Substitutions in a minibinder against a Bacillota phosphotransferase EIIA 2 protein

The target was phosphoenolpyruvate-dependent sugar phosphotransferase system EIIA 2 from Bacillota, possibly a single domain of it.

Target sequence: MRRLEMKTRYLVIHGTADNNEQAIKLCGEALYKAGIVSENFGDLCAKRERDFPTGLPTEIPTAIPHVKDEGITENAICLLKLNHPVTFKRLDDDTEEVKTDMIFNLAIRDADEHLAVLQKMMAFLNNPEVLTKCKKLSNEETEVYLQEQLES

Starting binder: GLNDFLSAVRGATPEEALALGRKYFEEQKAGEVSKKDLRMIQIFVILVKADYGADVQKPKAVFKEQAKQ

Folding the sequences together gives this model.
């Protein structure tokens, strides 16, 4: 009997960006260099962001840029921790904005797991204590923490 | 609340998740769901429509002020 268990990869990076599109492209570059997405993935996410913003007006605001793309080779989440916040339009009202220093770029390969990934992300992102911890941990520690929190 | 909603959508189809979201929106009118929880449920519903809906208008159009005039 064979089991196909799809494990999500977690990448955590640190950086500086002047705006949300630059931030998204930093995440896309990290995912590309890890072999997870096509080279243009960040551009595709930025393009989708213009049409369907992903800023979340949670207690600690975040954003979840993502796009459907056949070039995604496995499920992954890249968290970018920014030195300075950037502005995102709100997902639920594109006339409003949030500022965030934590960007979660999602790469979801499997359509049958897409809803589950979104459900887990919403539960996680609605909790300011876990986000505060992500800010305090090192990048390597944050990768382990994300796996523990999102795959439990 | 939001936790109950998120638990209920585990394993759901997109259509089932949207139907559950509509139910929670009606329960807010009855005072059974907080405004904060409803906002997060609305955000989740918008995401589902945007990501799955070839037949769905831009997410904002579904939840623009018509949702209870």
């Amino acid at each position: 009997m064979r089991r196909l268990e799809m494990k999500t990869r977690y990448l955590v990076i640190h950086g500086t960006a002047d705006n949300n599109e630059q931030a998204i492209k930093l995440c896309g570059e990290a995912l590309y260099k890890a072999g997870i997405v096509s080279e243009n993935f960040g551009d595709l996410c930025a393009k989708r962001e213009r049409d369907f913003p992903t800023g979340l007006p949670t207690e600690i605001p975040t954003a979840i840029p993502h796009v459907k793309d056949e070039g995604i080779t496995e499920n992954a989440i890249c968290l970018l921790k920014l030195n300075h916040p950037v502005t995102f339009k709100r997902l639920d009202d594109d006339t409003e904005e949030v500022k965030t220093d934590m960007i979660f770029n999602l790469a979801i390969r499997d359509a049958d797991e897409h809803l589950a990934v979104l459900q887990k992300m919403m539960a996680f992102l609605n909790n300011p204590e876990v986000l505060t911890k992500c800010k305090k941990l090192s990048n390597e520690e944050t990768e382990v923490y994300l796996q523990e929190q999102l795959e439990s | 609340g939001l936790n109950d909603f998120l638990s209920a959508v585990r394993g759901a189809t997109p259509e089932e998740a949207l139907a559950l979201g509509r139910k929670y929106f009606e329960e807010q009118k009855a005072g059974e769901v907080s405004k904060k929880d409803l906002r997060m449920i609305q955000i989740f519903v918008i995401l589902v429509k945007a990501d799955y809906g070839a037949d769905v208008q831009k997410p904002k159009a579904v939840f623009k002020e018509q949702a209870k005039q």

All structures, and all calls on whether binding rose, fell or held, were computed rather than measured.

1. The first variant combined p.Glu32Lys, p.Asp51Ala and p.Lys60Arg in the binder. Loop residue Glu32 had no lasting target contact, and Lys60 in helix 4 grazed target Asp94 and Thr95. Asp51 in helix 3 formed a salt bridge with target Arg48 and hydrogen bonds with His66 and His114. Basically, the trio pushed predicted binding sharply downward. No reliable complex emerged. Losing Asp51's polar network was a plausible cause, though this variant did not isolate it.

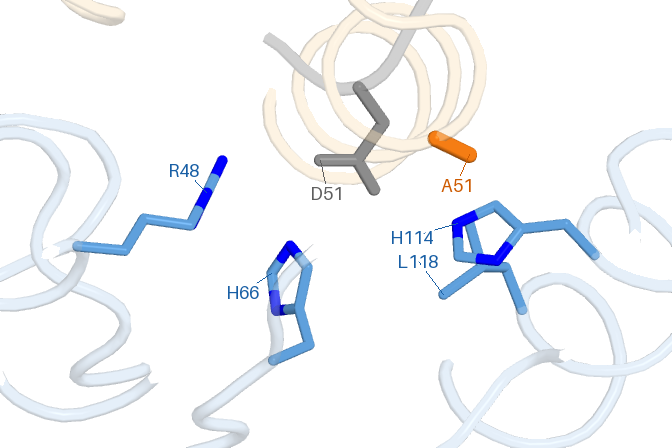
Binder p.Asp51Ala beside target Arg48, His66 and His114, with the old side chain gray, the new one orange and target residues blue. These views use one predicted model apiece and draw its polar contacts as dashes; the text follows the consensus of the predictions, so the two can differ.

2. Next came p.Val48Leu, at a helix 3 position that just reached target Leu115. Per the model, it probably impaired recognition of the target. Leucine did pack against Leu115, so the contacts did not explain the decline.

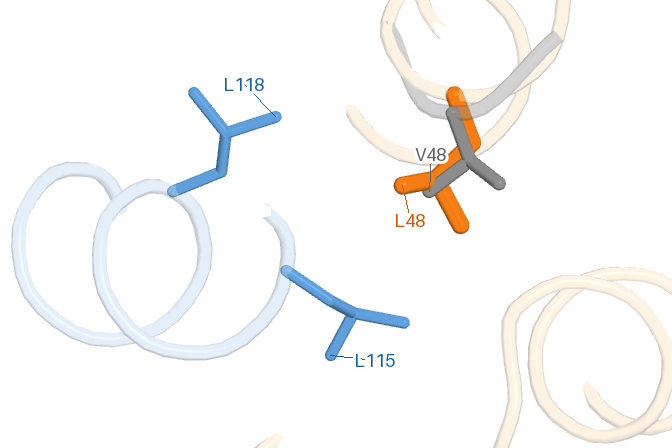
Binder p.Val48Leu with target Leu115 and Leu118.

3. This variant took p.Lys60Arg alone, replacing the lysine that skimmed target Asp94 and Thr95. Relative to the incumbent, still the starting design, the predicted interaction was neither stronger nor weaker. Arginine kept the charge and found no steady partner, suggesting that the position mattered little in this pose. The substitution was not kept.

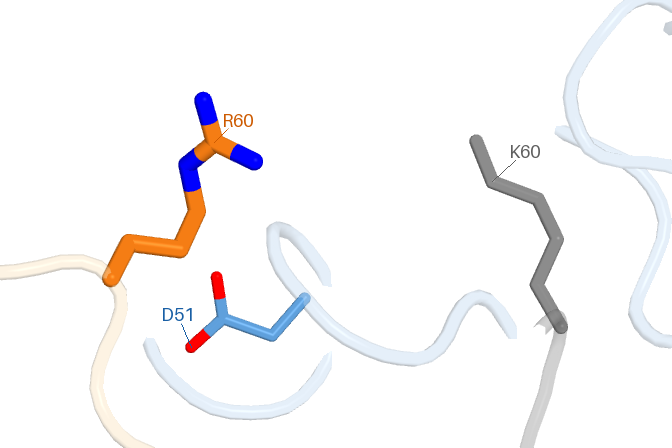
Binder p.Lys60Arg near the target's Asp51, with the old binder laid onto the new pose.

4. In helix 2, p.Pro14Gly replaced a proline that brushed target Leu115. It made modelled binding much weaker. Glycine made no persistent contact, and binder Leu6 lost its backbone hydrogen bond with target Gln119. Trading a rigid residue for a very flexible one may have loosened the scaffold.

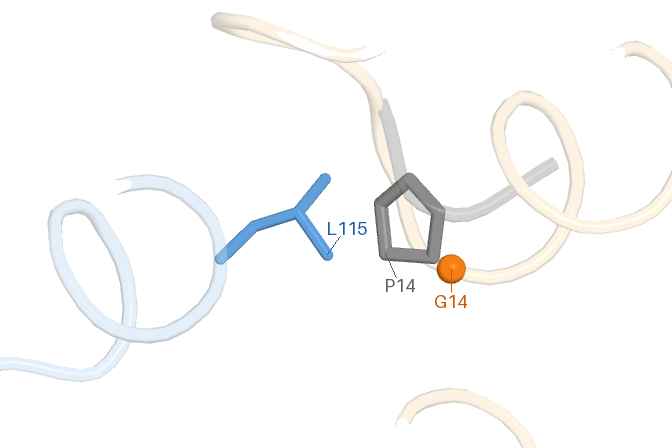
Binder p.Pro14Gly with target Leu115.

5. Here p.Arg39Lys, p.Asp51Ser and p.Lys60Tyr came together. Arg39 in helix 3 paired with target Asp92 while lying near the like-charged Arg90, Asp51 held its polar network, and Lys60 was peripheral. For the binder carrying all three, predicted association was heavily disfavored relative to the incumbent. The complex could not be placed with confidence. Serine could not replace Asp51's salt bridge, but the other substitutions might also have contributed.

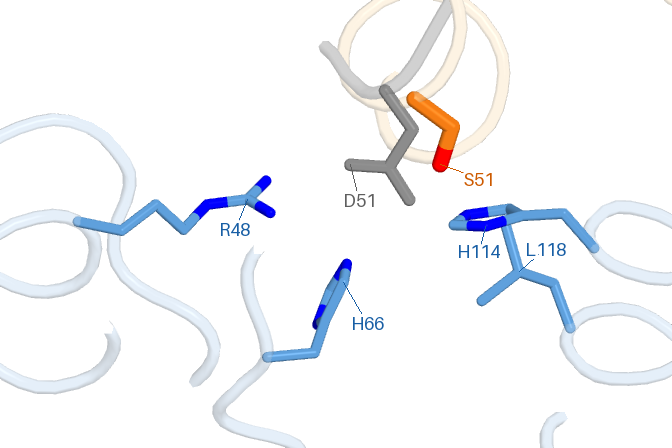
Binder p.Asp51Ser with target Arg48, His66 and His114, the variant laid onto the earlier design's pose.

6. This variant carried p.Leu2Ile, p.Leu47Asn and p.Tyr52His. Leu2 in helix 1 rested on target Asn126. In helix 3, Leu47 packed against target Ile64 and Leu91, while Tyr52 lay on target His114 and Leu115 and hydrogen-bonded to the Ala111 and Leu115 backbone. Basically, the set drove expected binding far downward, leaving no trustworthy pose. A polar asparagine among greasy side chains was one suspect, although it was never tested alone.

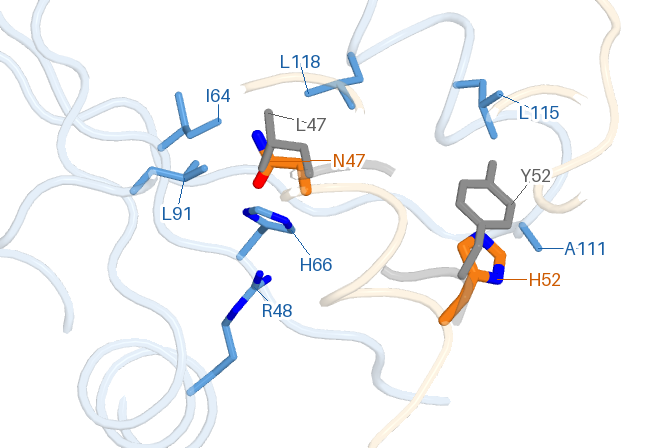
Binder p.Leu47Asn and p.Tyr52His with target residues including Ile64, Leu91, Ala111 and Leu115.

7. Next were p.Leu6Met, p.Phe44His and p.Lys58His. Leu6 in helix 1 contacted target Gln119 and Ala123, Phe44 in helix 3 covered target Leu115, Leu118 and Gln119, and Lys58 in helix 4 grazed target Phe52. Per the model, the combination probably impaired recognition severely. It gave no dependable structure of the complex. Histidine may have been too polar for Phe44's leucine patch, but the three effects could not be separated.

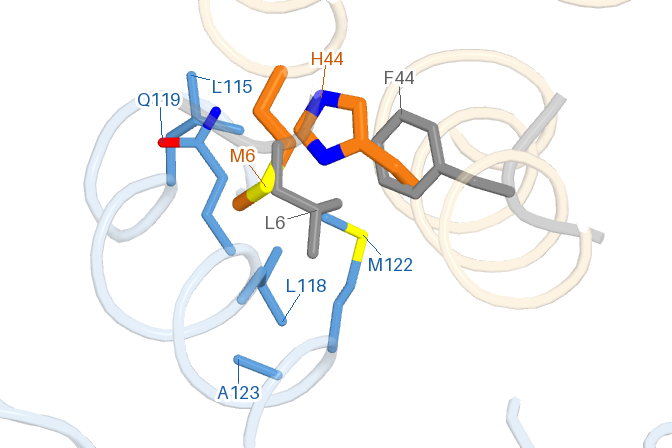
Binder p.Phe44His and p.Leu6Met with target Leu115, Leu118, Gln119, Met122 and Ala123.

8. On its own, p.Asp51His replaced the aspartate linked to target Arg48, His66 and His114. Relative to the incumbent, it made the computed interaction weaker. Histidine packed against target His66, Lys68 and His114, and binder Ile43 gained target Leu56, but the salt bridge and hydrogen bonds vanished. In this starting arrangement, packing apparently did not make up for them.

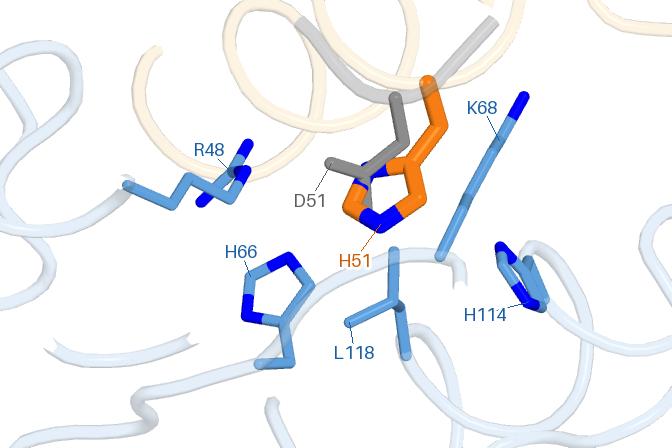
Binder p.Asp51His with target Arg48, His66, Lys68 and His114.

9. In helix 1, p.Phe5Lys changed a residue with no regular target contact. It made predicted binding stronger, and this variant became the incumbent. Lysine did not engage the target either, but the pose shifted. Binder Asn3 gained hydrogen bonds to target Gln119, one through the backbone. Binder Leu6 picked up target Met122 while losing Ala123 and its own bond to Gln119, and binder Leu2 left target Asn126. The benefit was presumably indirect, perhaps a reseating of helix 1.

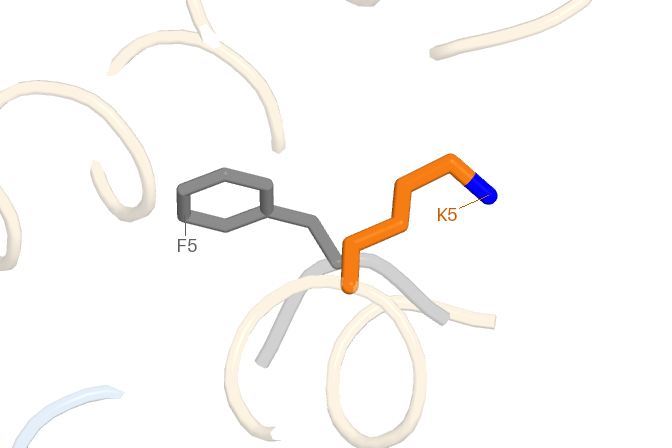
Binder p.Phe5Lys, with no target residue close enough to be drawn.

10. On that background came p.Asp51Ala, p.Tyr52Lys and p.Lys60Arg. In the shifted pose, Asp51 still bonded to target Arg48 and His66, Tyr52 lay against target His66, Lys68, Ile108 and Ala111, and Lys60 hydrogen-bonded to the target's Leu91 backbone. For the binder carrying these, modelled association was strongly favored over the incumbent, and all three were carried forward.

Ala51 packed on target Leu115, which Lys52 only skimmed. Arg60 kept the backbone bond and added packing on target Asp92. Binder Leu2, Ile43 and Ile46 gained target Asn126, Asp92 and Phe52, respectively, while binder Leu47 left target His66 and Leu106 and binder Leu6 left target Met122. Letting go of the His66 region may have allowed a better fit elsewhere, though no single substitution could be credited. Two of the three had also been in variant 1, so context evidently mattered.

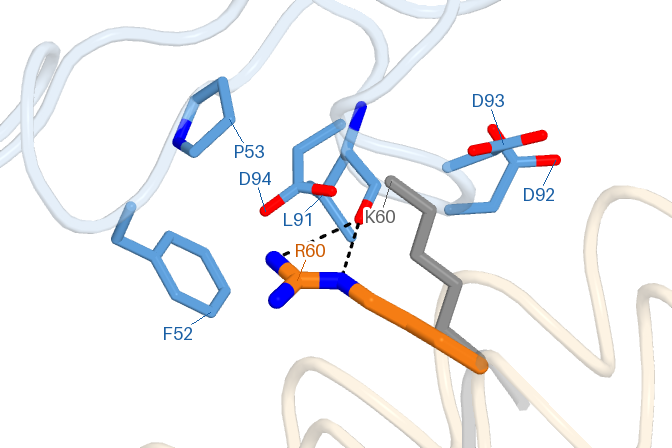
Binder p.Lys60Arg with target Phe52, Leu91, Asp92 and Asp94, the old binder laid onto the new pose.

11. With p.Ile46Val, the new incumbent was shortened at a helix 3 side chain spanning target Phe52, Leu91 and Asp92. Basically, this pushed predicted binding downward. Valine retained only Leu91, and binder Leu47 and Ala50 also lost target Phe52. New contacts, including a salt bridge from binder Lys58 to the target's Asp51, did not compensate. Isoleucine's extra reach seemed to matter.

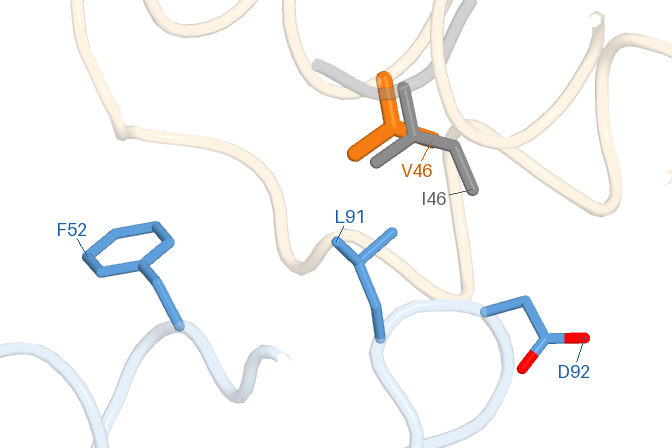
Binder p.Ile46Val with target Phe52, Leu91 and Asp92.

12. This variant joined p.Ile43Ala, p.Ile46Arg and p.Lys64Asp. Ile43 in helix 3 touched target Leu56, Leu91, Asp92 and Met122, and Ile46 spanned target Phe52, Leu91 and Asp92. Lys64 in helix 4 salt-bridged to target Asp93 and hydrogen-bonded to Thr95. Per the model, the set probably impaired recognition. Ala43 lost Leu56 and Met122, and Asp64 had no stable partner. Arg46 lost Phe52 but bonded to the Leu91 backbone, which binder Arg60 released. Thinner packing and an acid facing an acidic loop were both plausible costs.

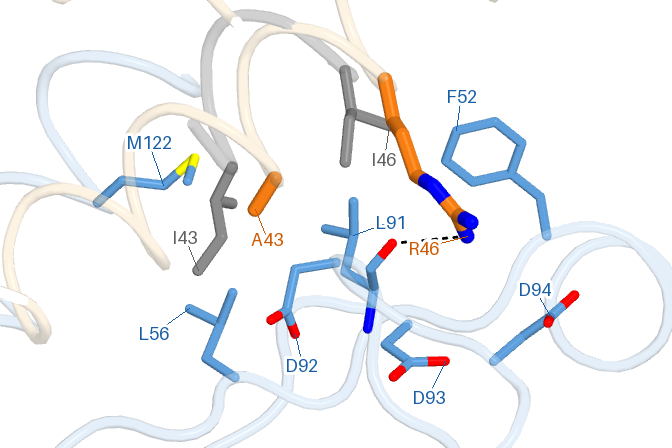
Binder p.Ile43Ala and p.Ile46Arg with target residues including Phe52, Leu56, Leu91, Asp92 and Met122.

13. Next, p.Arg60Phe replaced the arginine that bonded to the target's Leu91 backbone and leaned on Asp92. Relative to the incumbent, the expected interaction became far weaker. The ring packed against target Phe52, Pro53 and Leu91 but made no hydrogen bond. Despite gains elsewhere, binder Leu2 and Asp37 lost target Asn126, and binder Met40 lost target Thr58. Hydrophobic contact was apparently a poor trade for a charged hydrogen-bond donor here.

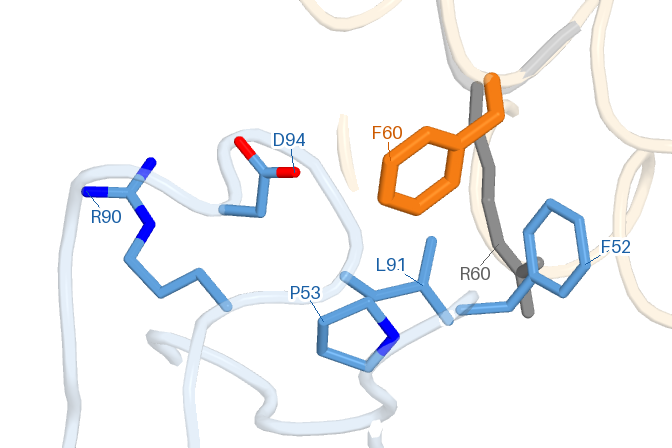
Binder p.Arg60Phe with target Phe52, Pro53 and Leu91, the old binder laid onto the new pose.

14. Here the substitutions were p.Leu2Val, p.Lys36Met and p.Ile46Thr. Leu2 and Lys36, the latter in helix 3, both rested on target Asn126, with Lys36 also bonding to its backbone. Ile46 lay across target Phe52, Leu91 and Asp92. Together they made computed binding much weaker. The pose moved, Val2 lost contact, Met36 kept only packing, and Thr46 ended up grazing target Arg48 and His66. Loosening two separate anchoring sites at once may have let the binder slide.

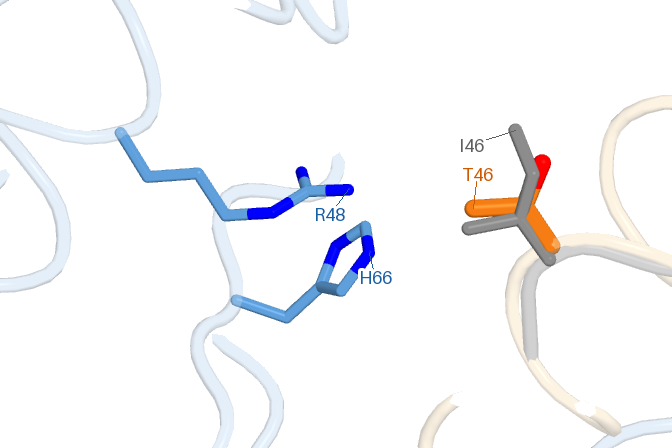
Binder p.Ile46Thr with target Arg48 and His66, the old binder laid onto the new pose.

15. In helix 1, p.Arg10Met replaced a side chain that lay along target Leu115 and Ala116 and hydrogen-bonded to Gln119. For this binder, predicted association was strongly disfavored relative to the incumbent. Methionine touched Leu115 and Gln119 but lost the hydrogen bond and Ala116, and binder Ile46 and Leu47 slipped off target Phe52. Arginine's polar tip probably helped hold the whole binder in register.

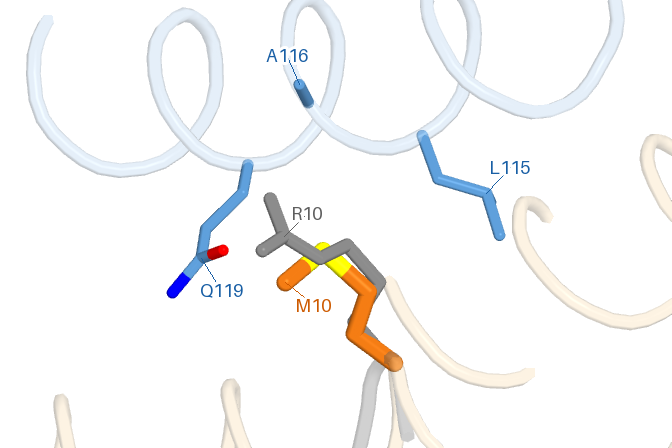
Binder p.Arg10Met with target Leu115, Ala116 and Gln119.

16. In helix 4, p.Gln57Ala trimmed a glutamine that lightly touched target Asp94. Basically, it left predicted binding about where it was. Alanine made no lasting contact, suggesting that the glutamine had contributed little. The incumbent stayed.

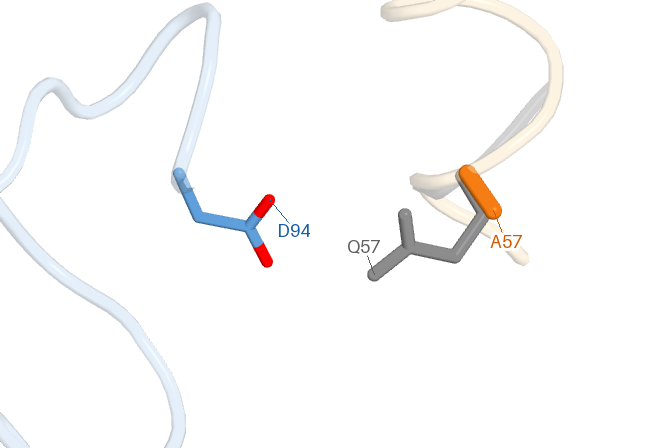
Binder p.Gln57Ala with target Asp94.

17. Then p.Lys64Tyr replaced the lysine bonded to target Asp93 and Thr95. Per the model, it probably impaired recognition. Tyrosine only brushed Asp93, with neither salt bridge nor hydrogen bond. Along with the aspartate in variant 12, this suggested a preference for positive charge here.

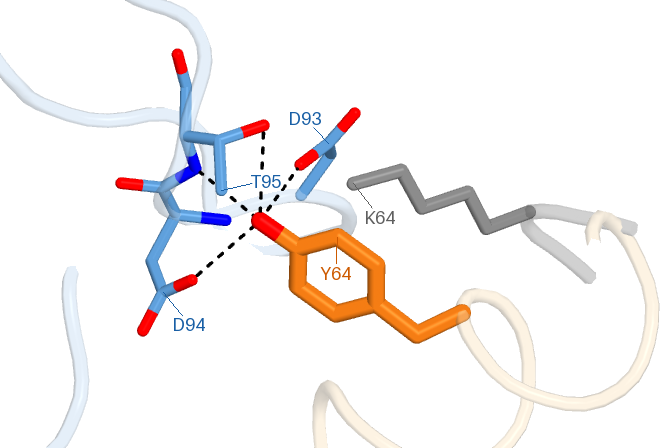
Binder p.Lys64Tyr with target Asp93, Asp94 and Thr95, the old binder laid onto the new pose.

18. With p.Arg60Tyr, the arginine contacting the target's Leu91 backbone and Asp92 was exchanged again. Relative to the incumbent, the modelled interaction was weaker. Tyrosine preserved both contacts, so they alone did not explain the drop. The retained hydrogen bond may be why it cost less than phenylalanine, while both rings lacked a positive charge to complement target Asp92, Asp93 and Asp94.

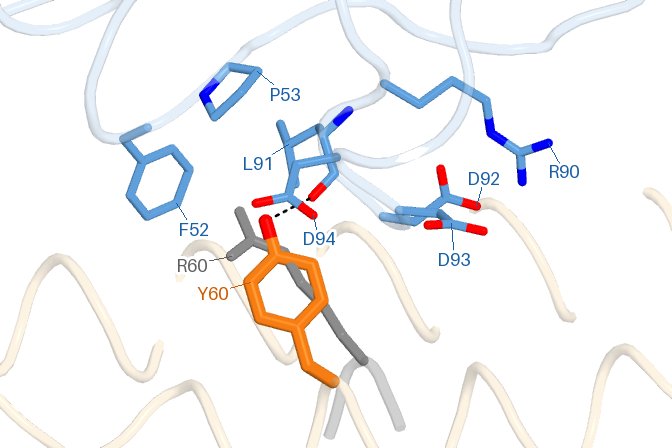
Binder p.Arg60Tyr with target residues including Leu91, Asp92, Asp93 and Asp94.

19. This variant combined p.Leu6Ala, p.Ala51Leu and p.Gln57Leu. Leu6 packed on target Gln119, Ala51 sat against target Leu115, and Gln57 skimmed target Asp94. The combination made predicted binding much weaker. The pose shifted, with Ala6 out of contact, Leu51 against target His66, Ile108 and Ala111, and Leu57 on target Phe52. Binder Lys52 gained a salt bridge to target Asp112, but binder Asn3 lost its bonds to target Gln119. Extra bulk at 51 or lost packing at 6 could have displaced the binder, and neither was isolated.

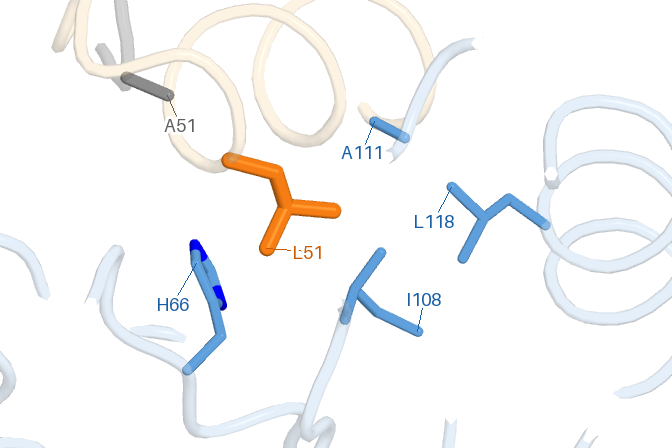
Binder p.Ala51Leu with target His66, Ile108 and Ala111, the old binder laid onto the new pose.

The best design overall was variant 10, carrying p.Phe5Lys, p.Asp51Ala, p.Tyr52Lys and p.Lys60Arg. Its interface was confidently modelled, and its predicted binding was far better than the starting design's.

Final binder: GLNDKLSAVRGATPEEALALGRKYFEEQKAGEVSKKDLRMIQIFVILVKAAKGADVQKPRAVFKEQAKQ

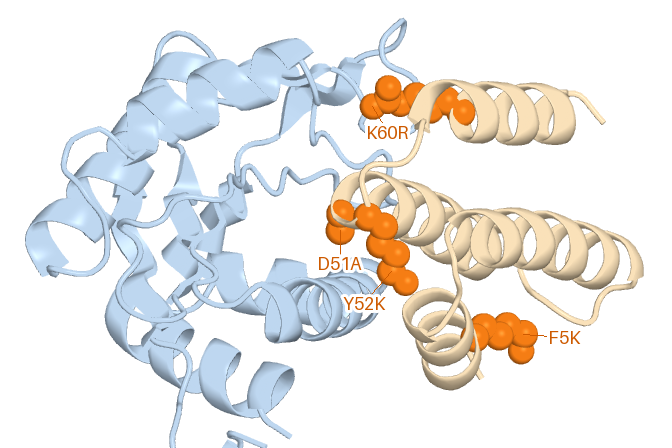
The whole final complex, with the target pale blue, the binder pale orange and side chains that differ from the start as orange spheres.

For this target, the predictions favored a hydrophobic face on binder helix 3. Met40, Ile43, Phe44, Ile46 and Leu47 together covered target Phe52, Leu56, Leu91, Leu115, Leu118 and Met122. Of these binder positions, only 46 was tested alone, and even valine fell short there.

Around that core, they favored polar anchors. Binder Asn3, Ser7 and especially Arg10 hydrogen-bonded to target Gln119, and binder Lys36 and Asp37 to target Asn126. Positive side chains at binder 60 and 64 suited the target's acidic loop from Leu91 to Thr95. Lysine was preferred to phenylalanine at binder 5, and Ala51 with Lys52 was favored as part of a set in the shifted pose, whereas Gln57 looked dispensable.

The predictions argued against smaller or more polar residues in the core, aromatics at binder 60 or 64 in the final pose, and methionine in place of Arg10. In the starting design, they also disfavored glycine at 14 and leucine at 48.